# Side-chain recognition between a minibinder and a streptococcal cytosolic protein

The target, a cytosolic protein from Streptococcus or possibly one domain of it: MRKGTYGEMSTDEIYRRLGYERISLDMTTEIDGATHHGIDGVYHNPNGHLPYIIAEAKYGSARLSYLKNPEIKQMSREWIGDRLKDAVGGRKYQEIKHAVKTDNVGYQLVKVRKNGDIMINNLDAKANIIKP

The starting design, a 70-residue minibinder: DDDDDDDDDDFDNNPEDRPYIRALARIYQNSSSPFTAFLEAIDYLRSRGLYPESIINFVSRFSRRWARAQ

Predicted starting complex, target first:
């Protein structure tokens, strides 16, 4: 169970250094034969100007994926909304729903390239990269 | 992907950022890997009092420019 581990571990370390704590639950076991393409990380810093960050980590040339029927892009607000409760549990889910309404949640794509470069971009509601 | 492209090259033109840019350049020059440099850059900017959101933006933009200059 270590596929994508370097990207996920790198992301956890980045946000930890920024003062954030990972509050998303670990990946569900694969014993049931189900692999969840869930949210990679949800991070919390009560002292941050942006108290919650929801992040997806990609290694190399990996891209955000799409569901089919209906077509829903990974990390879009709809995609996240369907998965957030399972990722953080019911109590924190309610807290984060409030934070969404008050613009206190960041949505980020963390790219870890093969040469070790890191790029972090904000994502809009449709999971398109927001340019600075 | 085209959506993550590079279009931000006024980054170096702010004189108030020059000390940060110089410090990050030294970190990247001396680090054993770009990932380690990224972490050290975060630590440095936090020590200077920048908010996490500003640090993310600054180091990500610096890191991309550094990679292109190599």
């Amino acid at each position: 169970m270590r596929k994508g581990t370097y990207g996920e571990m790198s992301t956890d370390e980045i946000y930890r250094r920024l003062g954030y704590e990972r509050i998303s639950l670990d990946m569900t076991t694969e014993i049931d034969g189900a692999t969840h393409h869930g949210i990679d990380g949800v991070y919390h810093n009560p002292n941050g100007h942006l108290p919650y960050i929801i992040a997806e980590a990609k290694y190399g040339s990996a891209r955000l994926s799409y569901l089919k029927n209906p077509e829903i892009k990974q990390m879009s607000r709809e995609w996240i909304g369907d998965r957030l409760k399972d990722a953080v549990g019911g109590r924190k889910y309610q807290e984060i729903k409030h934070a969404v309404k008050t613009d206190n949640v960041g949505y980020q794509l963390v790219k870890v390239r093969k040469n070790g470069d890191i790029m972090i971009n904000n994502l809009d509601a449709k999971a398109n990269i927001i340019k600075p | 992907d085209d959506d993550d492209d590079d279009d931000d090259d006024d980054f170096d033109n702010n004189p108030e950022d020059r000390p940060y840019i110089r410090a990050l350049a030294r970190i990247y020059q001396n680090s054993s890997s770009p990932f380690t440099a990224f972490l050290e850059a975060i630590d440095y900017l936090r020590s200077r009092g920048l908010y996490p959101e500003s640090i993310i933006n600054f180091v990500s933009r610096f890191s991309r420019r550094w990679a292109r200059a190599q």

The site spanned a target helix bearing Ile14, Arg17 and Leu18 and a strand running from Gly116 through Ile120. It offered a patch of aliphatic side chains bordered by charged ones, and the binder lay against it with its second and third helices.

All structures and binding outcomes here are computational predictions, and none comes from an assay. Each mutant was made from, and compared with, the parent sequence, meaning the best design up to that point.

## Helix 2 opposite target Arg17

The swap I42A shortened a helix 2 isoleucine that rested against target Arg17 and Leu18. The mutant's predicted affinity came out behind that of the parent sequence. It could not be placed reliably on the target, but a lone methyl group probably left empty space where the branched chain had been.

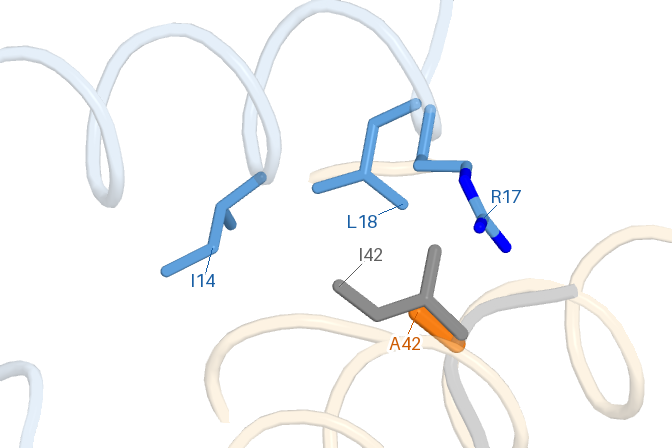
The I42A swap beside target Ile14, Arg17 and Leu18, with the old side chain gray, the new one orange and target residues blue. Each close-up shows one of several predicted models, with close polar atoms joined by dashes; the description keeps to bonds found in a majority of the models.

D43L replaced the helix 2 aspartate that formed a salt bridge with target Arg17. The swap was predicted to make the binder bind worse, and no dependable complex emerged. Leucine resembles aspartate in outline but is uncharged, which suggested that the ion pair mattered.

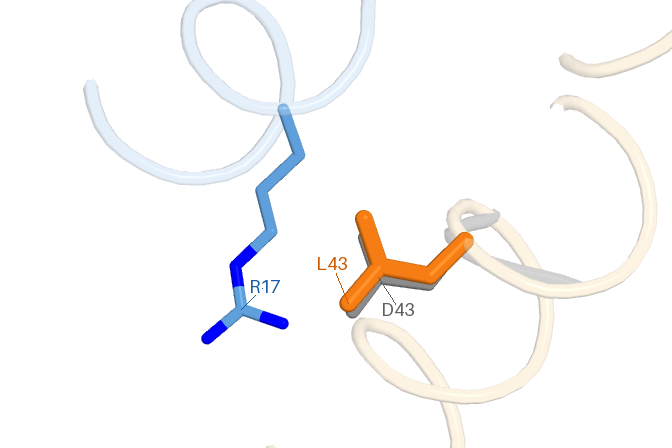
The D43L mutant laid onto the earlier design's pose, with target Arg17.

D43F put an aromatic ring in place of the same salt-bridging aspartate. Against the parent sequence, this mutant lost heavily on computed affinity, and its binding mode was uncertain. Like leucine, phenylalanine removed the charge, and its greater bulk may have added to the cost.

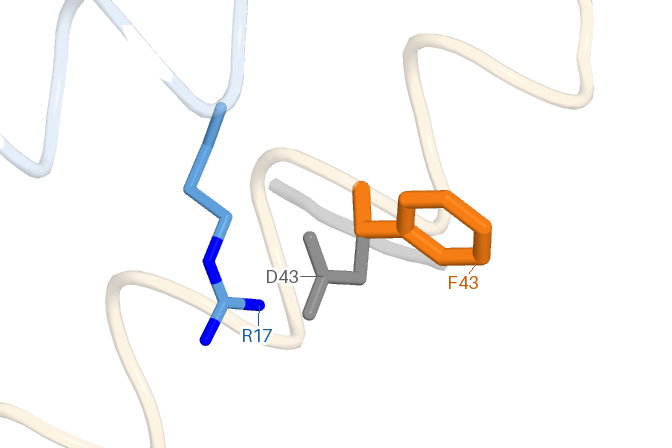
The D43F swap opposite target Arg17.

## The acidic tail and the start of helix 3

D3Y altered the binder's N-terminal tail, where Asp3 only grazed target Ile129. Modelled binding moved neither up nor down to any real extent. Tyr3 settled against target Lys111, while binder Ser63 lost its hydrogen bond to the backbone of target Ile118. These changes may have cancelled or simply been minor, and the starting design remained the parent sequence.

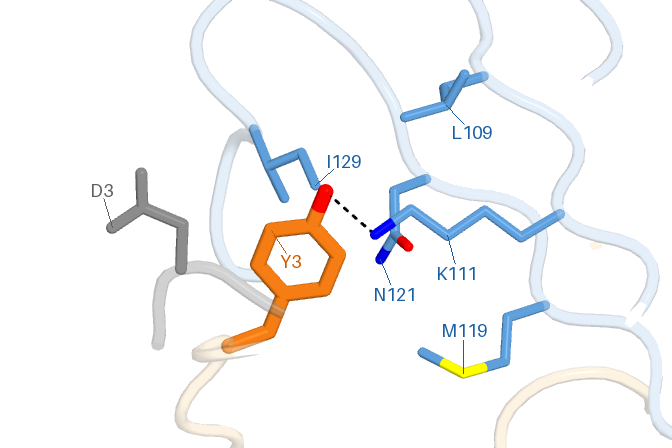
D3Y, with the old binder laid onto the new pose, among target residues including Lys111 and Ile129.

P52L exchanged a proline at the start of helix 3 that touched target Leu18 and Tyr20. With leucine introduced, predicted affinity rose, and the mutant became the parent sequence. Leu52 kept those neighbors and also reached target Ile53, so the longer nonpolar chain probably filled the hydrophobic corner better. Binder Asp43 and Ser60 gained packing against target Arg17 and Met119, respectively.

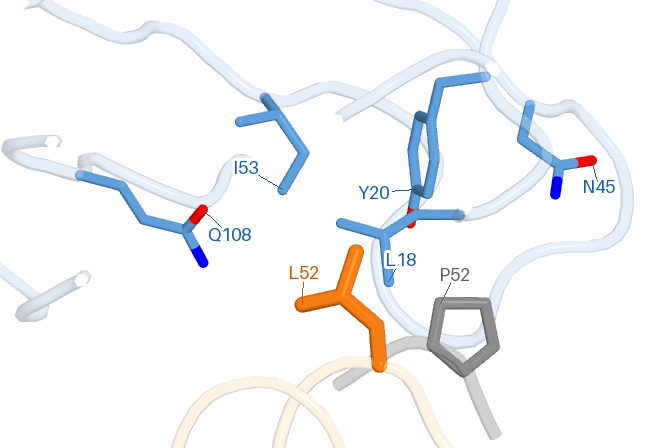
The P52L swap with target Leu18, Tyr20 and Ile53 among its surroundings.

## The aliphatic patch and its margins

L39E+R64I changed Leu39 in helix 2, which lay across target Glu13, Ile14 and Arg17, and Arg64 in helix 3, which brushed target Met119. The mutant's computed affinity came out far behind, with no trustworthy geometry. A carboxylate beside target Glu13 and Ile14 could have brought repulsion and a cost for shedding water, although neither swap was tested alone.

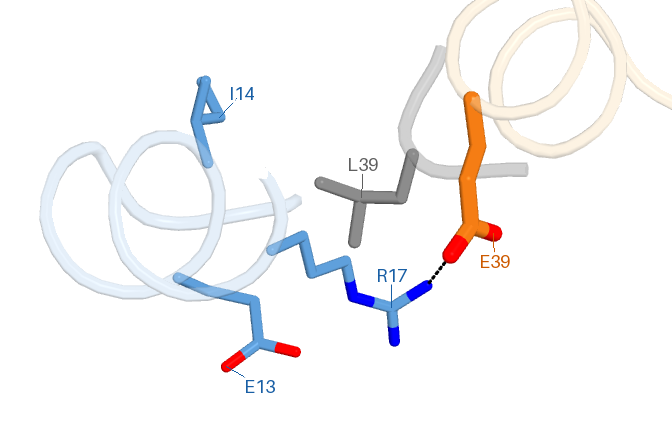
The L39E swap facing target Glu13, Ile14 and Arg17.

I55Q placed an amide where a helix 3 isoleucine met target Leu18. The binder was predicted to bind far worse, and its position on the target was unresolved. Glutamine probably made a poor neighbor for leucine, whose side chain offers no hydrogen bonds to replace those made with water.

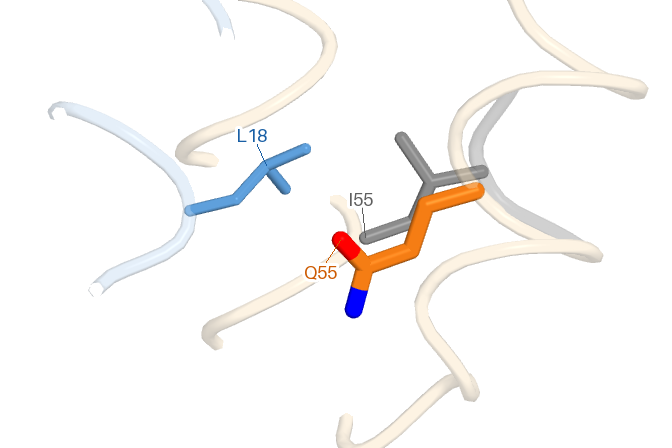
The I55Q swap next to target Leu18.

I42Q+R64I replaced the binder isoleucine against target Arg17 and Leu18, along with the arginine that skimmed target Met119. This mutant lost by a wide margin on predicted affinity and gave no reliable structure. Together with I42A, it was consistent with a need for nonpolar bulk at position 42, though R64I may have shared the blame.

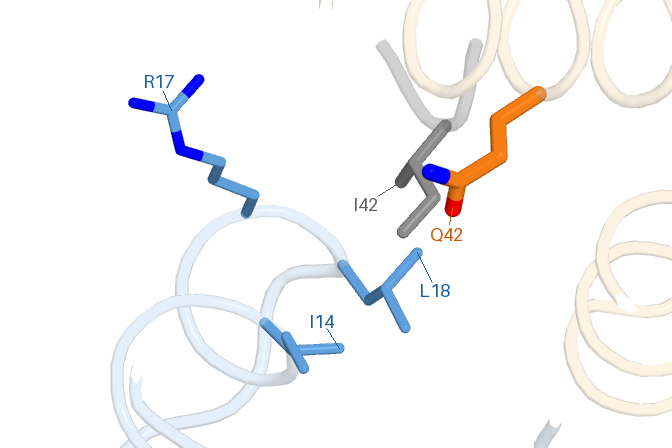
The I42Q swap beside target Ile14, Arg17 and Leu18.

R68Y changed an arginine near the end of helix 3 that had no persistent target partner. Modelled binding stayed about level, and the swap was not kept. Tyrosine found no lasting contact either, suggesting that the position lay outside the interface, although binder Arg64 now sat near the similarly charged target Arg113.

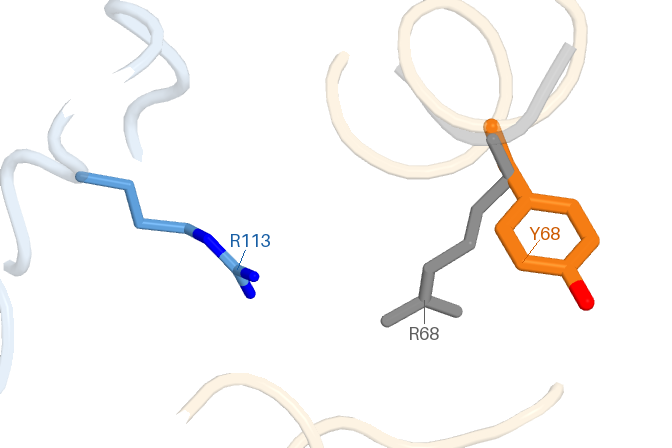
The R68Y swap, shown with target Arg113.

F38Q removed a helix 2 ring that contacted Ile14 on the target helix and Ile118 and Ile120 on the target strand. With glutamine introduced, predicted affinity fell sharply, and no bound arrangement was convincing. The ring had probably covered this isoleucine cluster in a way that a flexible, polar chain could not.

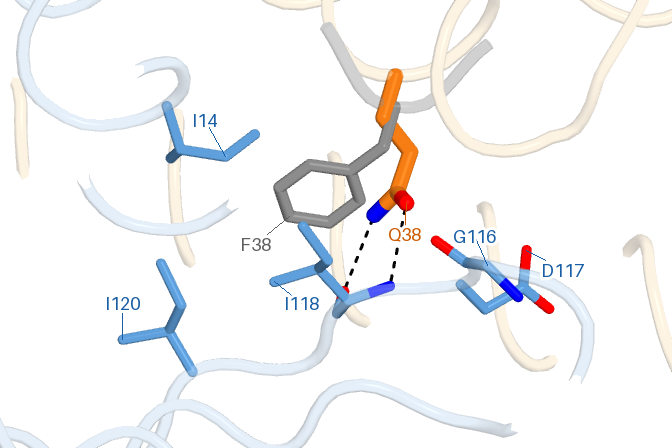
The F38Q swap with target Ile14 and strand residues including Ile118 and Ile120.

## Along the target strand

S63Y enlarged a helix 3 serine that, in this parent sequence, made only glancing contact with target Asp117 and Ile118. The mutant's predicted affinity came out behind. Tyr63 leaned on target Asp117 and hydrogen-bonded to it, and binder Phe35 gained a main-chain hydrogen bond with target Gly116, but binder Ser60 lost its packing against target Met119. The ring may have disturbed the fit of helix against strand by more than the new bonds repaid.

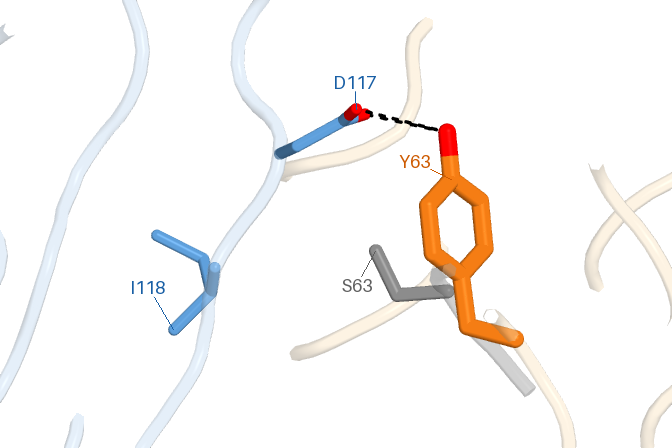
The S63Y swap alongside target Asp117 and Ile118.

E53Q neutralized a helix 3 glutamate that lay against target Leu50. The swap was predicted to make the binder bind far better, and it joined P52L in the parent sequence. Gln53 hydrogen-bonded to target Asn122, and binder Leu52 picked up target Leu50. Binder Arg64 formed a salt bridge with target Asp117 while also nearing target Arg113. An amide can both donate and accept hydrogen bonds and is cheaper to bury than a carboxylate, which plausibly explained the gain.

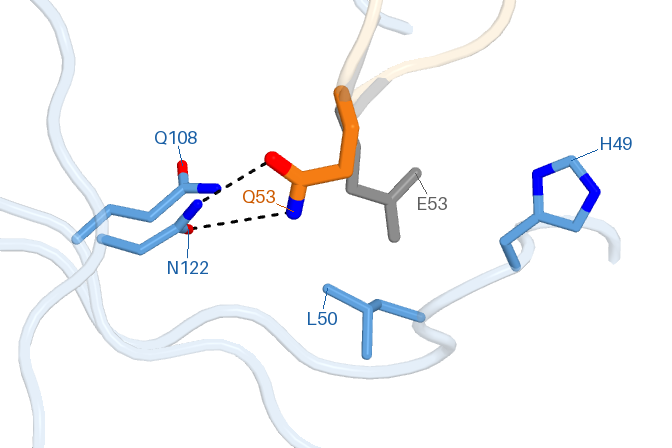
The E53Q swap among target His49, Leu50, Gln108 and Asn122.

Y51L+R64Q replaced the binder's loop tyrosine, which touched target His49, and the arginine now contacting target Asp117 and Met119. The mutant roughly tied on computed affinity and was set aside. Leu51 had no stable partner, while Gln64 kept target Met119 and made a backbone hydrogen bond with target Asp117. Binder Asn57 reached target Pro132, and binder Ala67 left target Asn115. Relief from repulsion by target Arg113 may have offset the lost salt bridge.

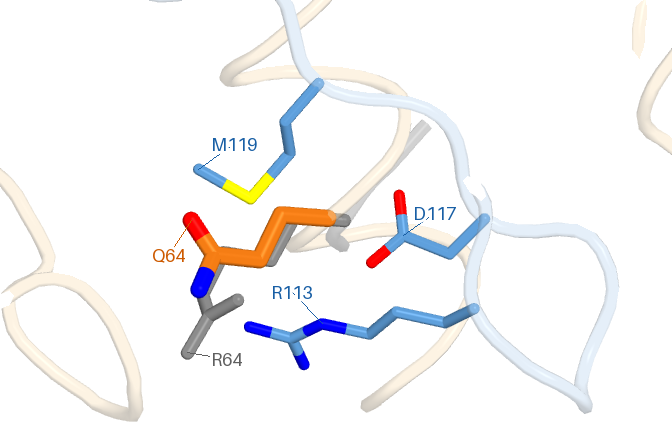
The R64Q swap with target Arg113, Asp117 and Met119.

P34Y+F38H altered the helix 2 proline against target Gly116 and the phenylalanine over the target's isoleucine cluster. Modelled binding moved steeply downward, leaving no credible complex to inspect. A smaller, more polar ring at position 38 would fit the lesson of F38Q, but crowding by Tyr34 could also have contributed.

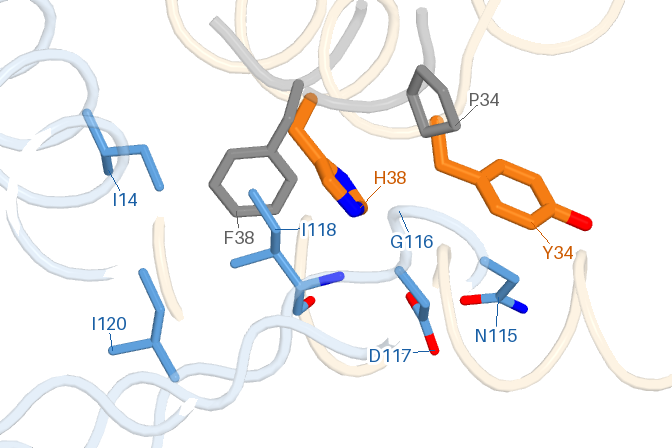
The F38H and P34Y swaps near target residues including Ile14, Gly116, Ile118 and Ile120.

A67R lengthened a helix 3 alanine that sat against target Asn115 and Asp117. With arginine introduced, predicted affinity fell. Arg67 made a salt bridge with target Asp117, but binder Ile56 lost contact with target Leu18, and binder Ser63 lost its hydrogen bond to the backbone of target Ile118. The peripheral ion pair apparently came at the expense of more central contacts.

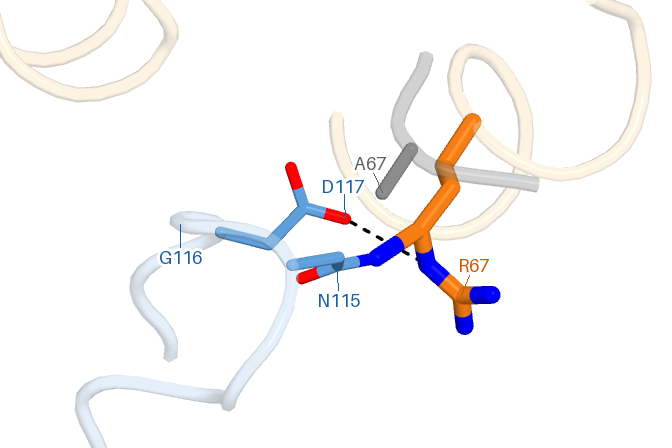
The A67R swap beside target Asn115, Gly116 and Asp117.

## The rim and outer surface

E40D+Y51S shortened a helix 2 glutamate that scarcely reached target Arg17 and removed the binder tyrosine beside target His49. The mutant's predicted affinity came out ahead, and both swaps entered the parent sequence. Asp40 formed a salt bridge with target Arg17, whereas Ser51 made no lasting contact. Binder Leu39 gained a backbone hydrogen bond with that arginine and binder Asn57 met target Pro132, while binder Leu52 left target Ile53. The shorter acid may have presented its charge better, but its effect was not separated from that of Y51S.

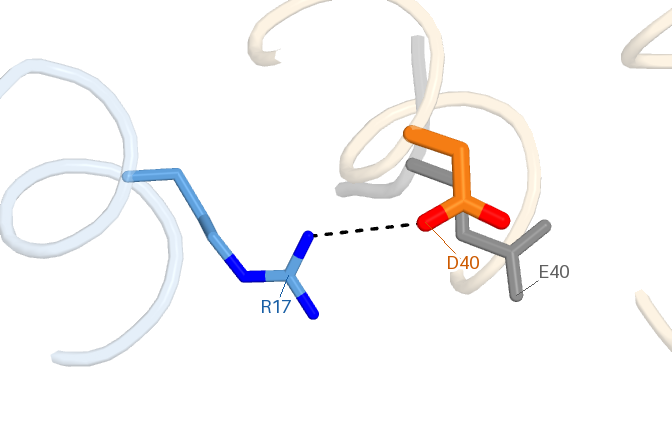
The E40D swap opposite target Arg17.

P15E+S54E put glutamates in helices 1 and 3, at positions with no regular target contact. The binder was predicted to bind about as before, and the swaps were not retained. Neither glutamate engaged the target, which probably explained the indifference, although binder Arg64 gained a backbone hydrogen bond with target Asp117.

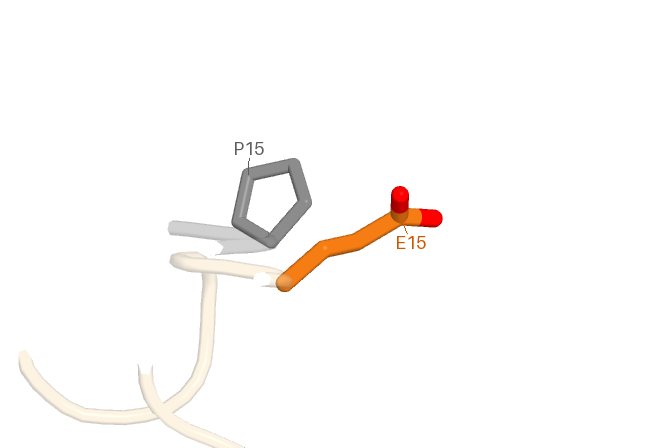
The P15E swap, with no target residue near enough to draw.

## The interface as a whole

The best design overall carried E40D+Y51S+P52L+E53Q and was predicted to bind far better than the starting design, with a confidently modelled interface.

Its sequence was: DDDDDDDDDDFDNNPEDRPYIRALARIYQNSSSPFTAFLDAIDYLRSRGLSLQSIINFVSRFSRRWARAQ

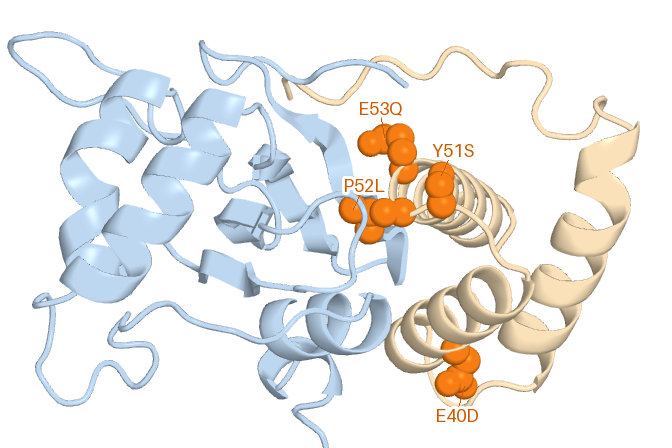
The final complex, with the target pale blue, the binder pale orange and side chains that differ from the start as orange spheres.

The predictions favored a nonpolar binder face over target Ile14, Leu18, Ile118 and Ile120, built from aromatic Phe35 and Phe38 and aliphatic Leu39, Ile42, Leu52, Ile55 and Ile56. Single swaps supported this at positions 38, 42, 52 and 55, while the others rested mainly on modelled contacts. Around that face, they favored an acid at binder position 43, and possibly aspartate at 40, to pair with target Arg17, and a neutral amide at 53 to meet target Asn122. Small side chains suited binder positions 63 and 67, where helix 3 ran along the target strand.

The predictions argued against polar or truncated residues in the hydrophobic face, nonpolar replacements for binder Asp43, and added bulk beside target Asp117, even when it brought a new hydrogen bond or salt bridge.